Nanobody mutants against TusB

The target was protein TusB from Endozoicomonadaceae bacterium Pac_P3-11-1: MNTLHIVNKPGSPLALCQRAILPDDGILFIEDGVYCIKENLDDMKNLTQEQSIYCLKTDCQARGIVTIHPHISVIDYDIFVTLSCQYDQVISWF

The starting nanobody, numbered sequentially along its chain, was: DVQLQESGGGLVQAGGSLRLSCAASGSILDMINIGWWRQAPGKEREFVARIDYEGTITLADSVKGRFTISIDSAENTLALQMNRLKPEDTAVYYCFASLSRPYWGQGTQVTVSS

Structure prediction before any mutation:
């Protein structure tokens, strides 16, 4: 069983997600959550290089985030929908 | 489940070339990202190159102009052409693919002698 975790802002939502996330889970940053990207790997001590990390392209573009760590997959909304169907469950941390 | 198997590693003199291949058991065209990472002794695994689902290629600054990444969809393989190799390129090279989870190959050793 694997879970897609969706985080829409830094702070509490990210902290709660970090306590729940498991190695084969994925994490998707949306909205203001994309700001976590600049600090996510050092600040998210539970994440490993083996977890799938995503961010929405439109949310990154809207916020001027252009330098993105190579481990992070920048995806569009169609891929987001596909992922939500492929994971066993989806948990939102808003 | 996707299985990834690298080949093509070996010993080469500085300035030489190698071509790495990665065979995948699932369709490479279905992946969100597919690419290469490497790990030198005593160092963290570092990004080398990737192709995303839109066909966009990203290369690490340290390999731009020297390495080329490509997909052979008919053979369902990923390739990394490495030219003008330097001793600093010495590492175990891992094939990487991302779908609903990450998939890693076993790695292939590349050793560049001076």
């Amino acid at each position: 069983m694997n879970t897609l975790h969706i985080v829409n802002k830094p702070g509490s939502p990210l902290a709660l997600c970090q306590r729940a996330i498991l190695p084969d889970d994925g994490i998707l940053f949306i909205e203001d959550g994309v700001y976590c990207i600049k600090e996510n790997l050092d600040d998210m001590k539970n994440l490993t290089q083996e977890q799938s990390i995503y961010c929405l392209k439109t949310d990154c573009q809207a916020r001027g985030i252009v330098t993105i760590h190579p481990h992070i997959s920048v995806i569009d909304y169609d891929i987001f929908v596909t992922l939500s169907c492929q994971y066993d469950q989806v948990i939102s941390w808003f | 489940d996707v299985q990834l198997q690298e080949s093509g590693g070996g010993l080469v003199q500085a300035g030489g070339s190698l071509r790495l291949s990665c065979a995948a058991s699932g369709s490479i065209l279905d992946m969100i990202n597919i690419g290469w990472w490497r790990q030198a002794p005593g160092k963290e695994r570092e990004f080398v190159a990737r192709i995303d689902y839109e066909g966009t290629i990203t290369l690490a600054d340290s390999v731009k102009g020297r390495f080329t990444i490509s997909i052979d969809s008919a053979e369902n393989t990923l390739a990394l052409q490495m030219n003008r190799l330097k001793p600093e390129d010495t590492a175990v090279y891992y094939c990487f693919a991302s779908l609903s989870r990450p998939y890693w190959g076993q790695g292939t050793q590349v050793t560049v002698s001076s």

All structures and binding effects here are model predictions, and experiments might show otherwise.

With Y to R at position 53 and S to A at position 100, the binder was predicted to hold the target less firmly than the starting design did. No reliable pose emerged. In CDR2, Y53 had rested against the target's I75, D76 and I79 and hydrogen-bonded to D76, while S100 in CDR3 had met the target's Y87.

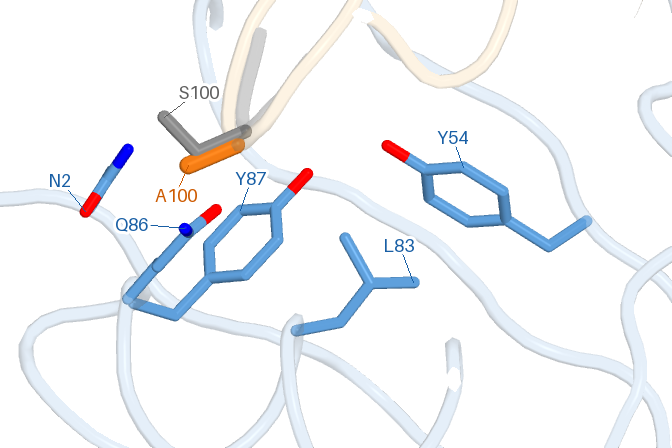
S to A at position 100 near target Q86 and Y87, with the old side chain gray, the new one orange and target residues blue. The close-ups each come from a single predicted structure, whose polar contacts are dashed; the text follows the consensus of the predictions, so the two can differ.

Predicted binding after Y to E at position 53 and R to G at position 101 was reduced. The complex could not be placed with confidence. Glutamate would bring a negative charge toward the target's D76, and glycine could not keep the salt bridge from R101 in CDR3 to the target's D24.

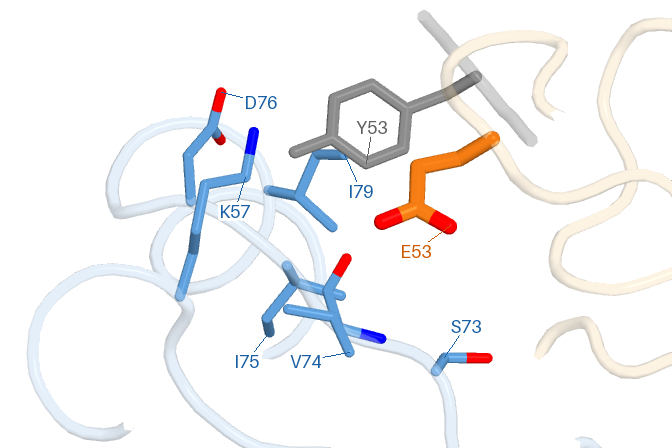
Y to E at position 53, with target I75, D76 and I79.

For the mutant with Y to E at position 53 and S to K at position 98, computed affinity decreased. S98 in CDR3 had only grazed the target's S52, Y54 and S73. The pose was uncertain, so the lysine's effect could not be separated from the loss of the ring.

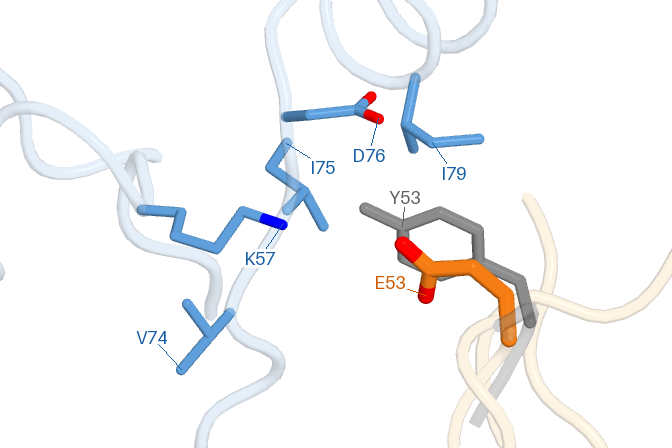
Y to E at position 53, beside target K57, D76 and I79.

Introduced into the running best, still the starting design, Y to F at position 53, S to T at position 98 and R to T at position 101 produced no net change in predicted binding. F53 still lay against the target's I75, D76 and I79, without the hydrogen bonds. T98 stayed marginal, and T101 gave up the bridge to the target's D24. The ring therefore seemed to matter more than the hydroxyl or the bridge. These mutations were not kept.

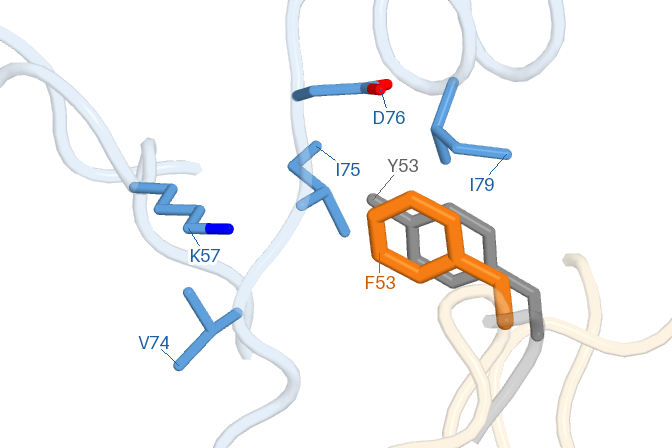
Y to F at position 53, with target I75, D76 and I79.

On changing Y to E at position 53 and L to D at position 99, modelled binding went down. No dependable pose was found. L99 in CDR3 had bonded through its backbone to the target's Y54, which aspartate could in principle also do, so the missing ring was again a suspect.

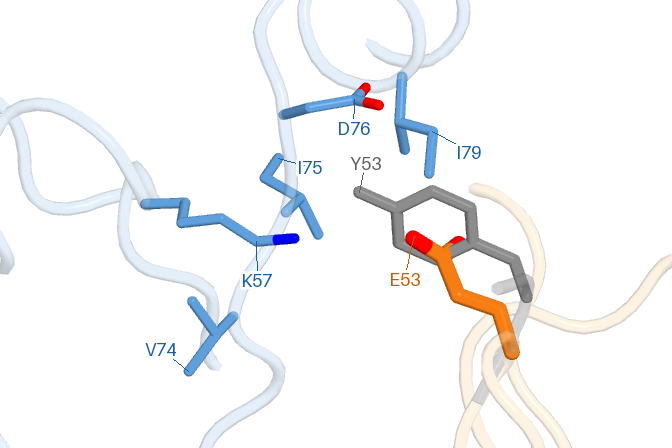
Y to E at position 53, near target V74, I75 and D76.

With R to L at position 50, L to V at position 99 and S to D at position 100, the binder was expected to hold the target less firmly. Its placement was unresolved. R50 in CDR2 had hydrogen-bonded to the backbone of the target's loop residues P70 and I72. A leucine side chain cannot do that, though the CDR3 mutations may also have contributed.

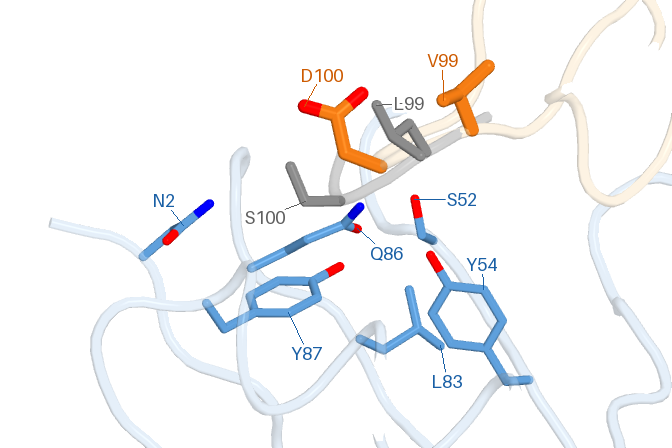
S to D at position 100 and L to V at position 99, with target Y54, Q86 and Y87.

Computed binding after Y to K at position 53 and R to S at position 101 was reduced. There was no trustworthy pose. Since an earlier mutant had tolerated losing R101, the likelier cause was lysine, a poor substitute for a flat ring against the target's I75 and I79.

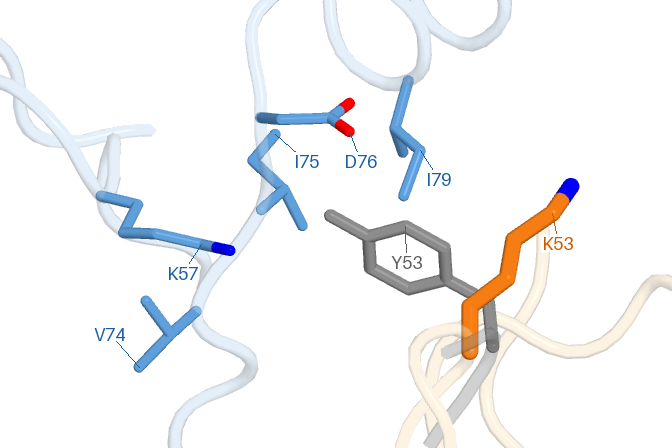
Y to K at position 53, with target I75, D76 and I79.

For the mutant with N to D at position 33, E to R at position 54 and S to A at position 100, predicted affinity was about maintained. D33 in CDR1 kept the hydrogen bond to the target's S73. In CDR2, R54 turned a salt bridge with the target's K57 into a like-charge encounter, but bonded to the target's V74 backbone. A100 added contacts with the target's N2 and Q86. Gains and losses may have cancelled, and the starting design stayed.

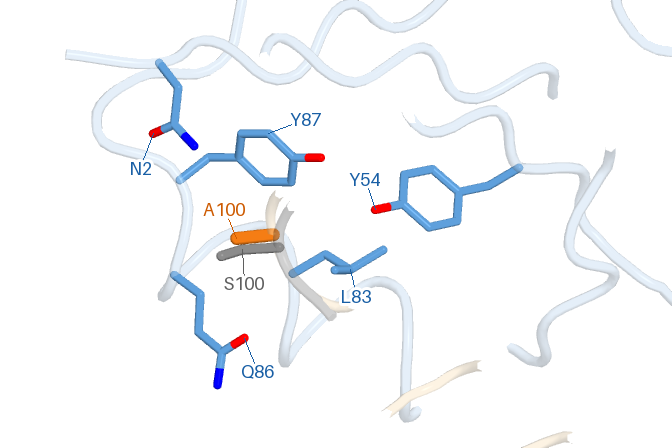
S to A at position 100, with target N2, Q86 and Y87.

Introduced into the running best, I to M at position 32 and Y to H at position 53 produced a loss in modelled binding. No convincing pose remained. I32 in CDR1 had nestled against the target's Y54, I79 and L83, so both mutations altered contacts around I79. Histidine, though aromatic, is smaller and more polar than phenylalanine.

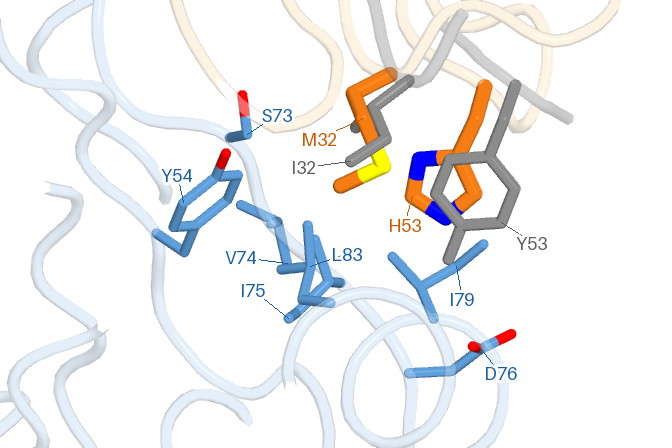
Y to H at position 53 and I to M at position 32, with target Y54, I75, I79 and L83.

On changing I to V at position 32 and S to A at position 100, predicted binding stayed roughly put. The shorter V32 only brushed the target, while the binder's A100 and L99 picked up contact with the target's Q86, perhaps in compensation. Neither mutation was retained.

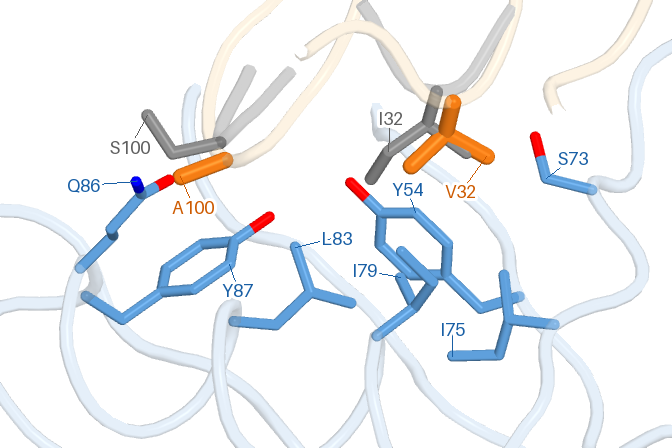
S to A at position 100 and I to V at position 32, with target I79, Q86 and Y87.

With L to H at position 99 and P to K at position 102, the binder was predicted to hold the target much more firmly. H99 kept the backbone bond to the target's Y54 and added a hydrogen bond to Q86 on a target helix. At the end of CDR3, P102 had leaned on the target's E50, Q51 and S52, whereas K102 bonded to the Q51 backbone. The binder's I32 also reached the target's I75, and the R101 salt bridge disappeared. Polar side chains apparently suited these polar surroundings, although neither mutation was tested alone. This became the running best.

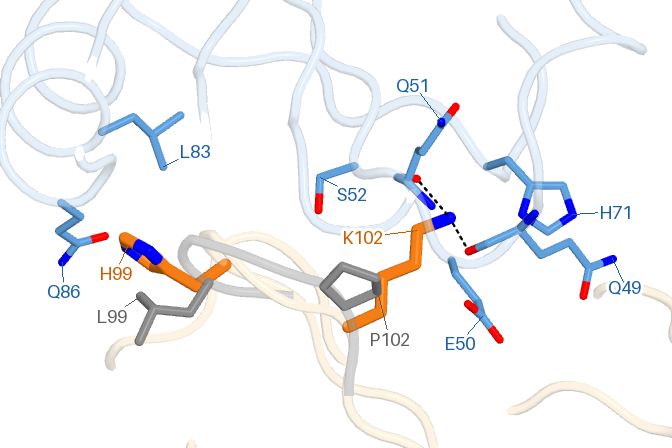
P to K at position 102 and L to H at position 99, with target E50, Q51 and Q86.

Modelled binding after Y to N at position 53, S to N at position 100 and K to L at position 102 was sharply reduced. N53 retained the target's I79 but lost I75 and D76. N100 shifted its backbone bond from the target's Y87 to N2, and L102 touched the target's E50 and Q51 without hydrogen bonding. The returning R101 salt bridge evidently did not make up for this.

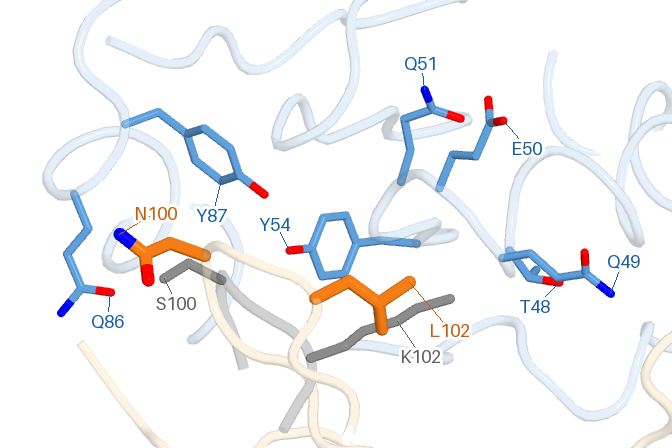
S to N at position 100 and K to L at position 102, with target E50, Q51 and Y87.

For the mutant with N to D at position 33, S to A at position 98 and S to D at position 100, computed affinity increased. D33 still bonded to the target's S73, A98 hardly reached it, and D100 met the target's Y87 as serine had. The contacts did not explain the gain. All three mutations were carried forward.

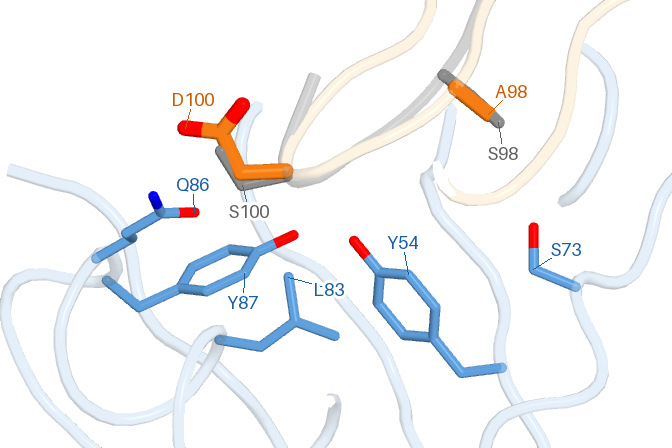
S to D at position 100 and S to A at position 98, with target S73 and Y87.

Introduced into the running best, E to R at position 54, H to F at position 99 and D to A at position 100 produced a large loss in predicted binding. R54 faced the target's K57 with like charge, this time without a bond to V74. F99 lay against the target's T82 and Q86 but lost the hydrogen bonds to Y54 and Q86. These losses plausibly outweighed the new backbone bonds from A100 to the target's S52 and Y54.

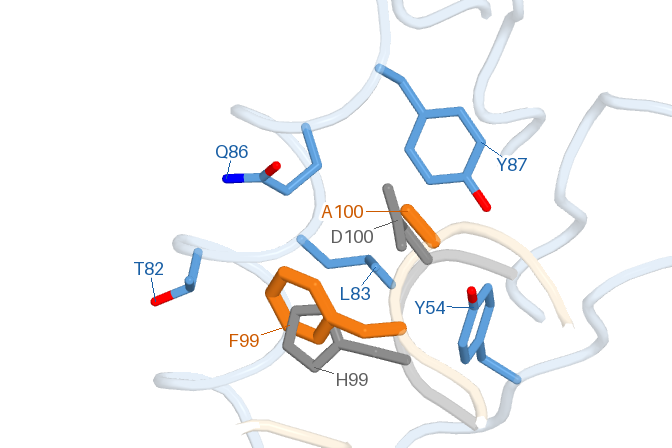
D to A at position 100 and H to F at position 99, with target Y54, T82, Q86 and Y87.

On changing E to R at position 54 and K to V at position 102, expected binding went far down. The pose became uncertain. Arginine could not keep the salt bridge to the target's K57, and valine had no side-chain donor for the target's Q51 backbone.

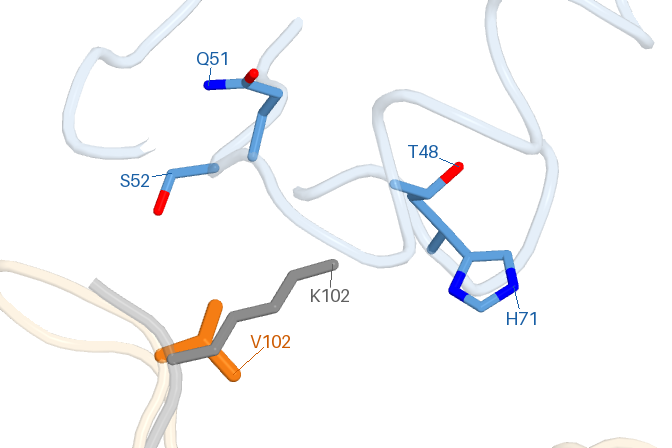
K to V at position 102, overlaid on the earlier design's pose, with target Q51, S52 and H71.

With I to L at position 32 and K to T at position 102, the binder was predicted to hold the target far less firmly. No reliable pose was obtained. Leucine branches differently and might have fitted poorly among the target's Y54, I75, I79 and L83, while threonine lacks lysine's reach and charge.

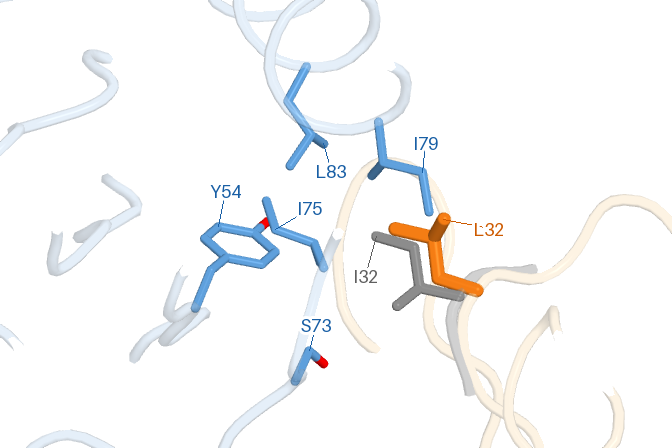
I to L at position 32, overlaid on the earlier design's pose, with target Y54, I75, I79 and L83.

Computed binding after E to D at position 54 and D to E at position 100 was improved. The shorter D54 kept the salt bridge to the target's K57 and no longer sat close to the target's D76, probably easing repulsion. E100 gave up packing against the target's Y87 but bonded through its backbone to both S52 and Y87. The binder's Y53 also gained a hydrogen bond to the target's K57. The pair entered the running best.

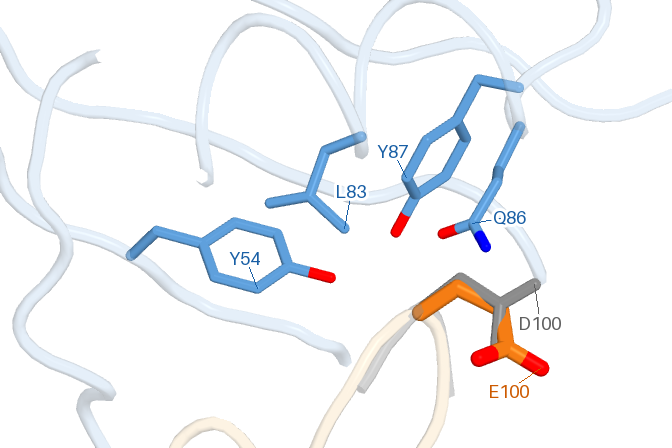
D to E at position 100, with target Y54, Q86 and Y87.

For the mutant with Y to D at position 53 and K to V at position 102, predicted affinity decreased greatly. The complex could not be modelled confidently. The mutations removed both the ring at the target's I75 and I79 and a lysine that by then lay along the target's E50 and bonded to the backbone of its Q49, Q51 and H71.

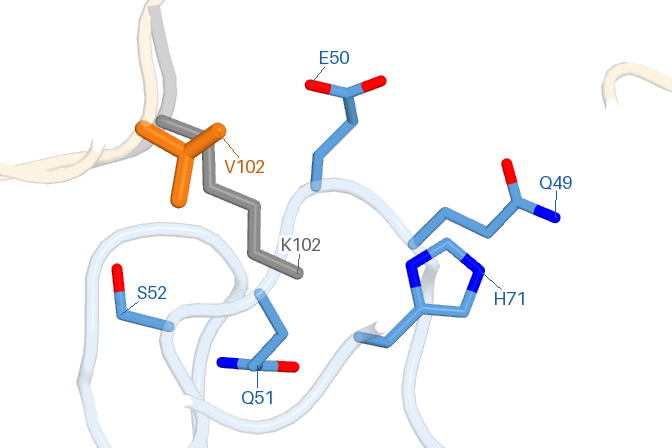
K to V at position 102, overlaid on the earlier design's pose, with target Q49, E50, Q51 and H71.

The best design overall carried D33, D54, A98, H99, E100 and K102, and was predicted to bind far better than the start, with a confidently modelled interface: DVQLQESGGGLVQAGGSLRLSCAASGSILDMIDIGWWRQAPGKEREFVARIDYDGTITLADSVKGRFTISIDSAENTLALQMNRLKPEDTAVYYCFAAHERKYWGQGTQVTVSS

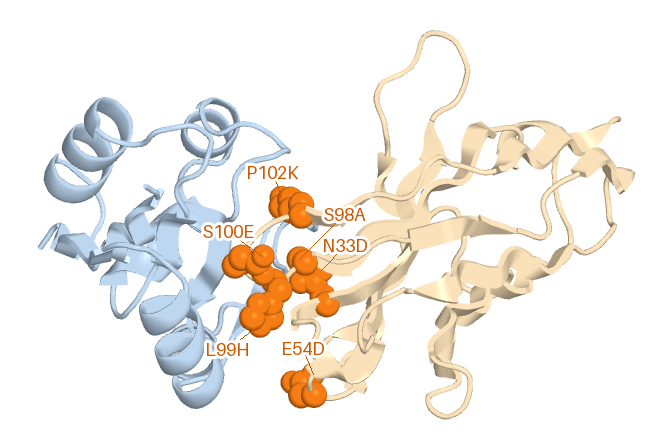
The final complex, with the target pale blue, the binder pale orange and side chains that differ from the start as orange spheres.

The predictions favored a hydrophobic center with polar contacts around it. The binder's I32 and a large aromatic at 53 covered the target's I75 and I79, and framework W37 and F47 met the target's P70. Around these, the favored binder residues were R50 for the target's P70 and I72 backbone, aspartate or asparagine at 33 for S73, a short acid at 54 for K57, histidine at 99 for Q86, and lysine at 102 for the loop around Q51. Binder position 100 bonded through its backbone and tolerated several side chains, with glutamate in the best design, and the R101 salt bridge appeared dispensable. Although mutations always came in groups, the predictions argued against charged or small polar residues at 53, replacing K102 with an uncharged residue and, less consistently, arginine at 54.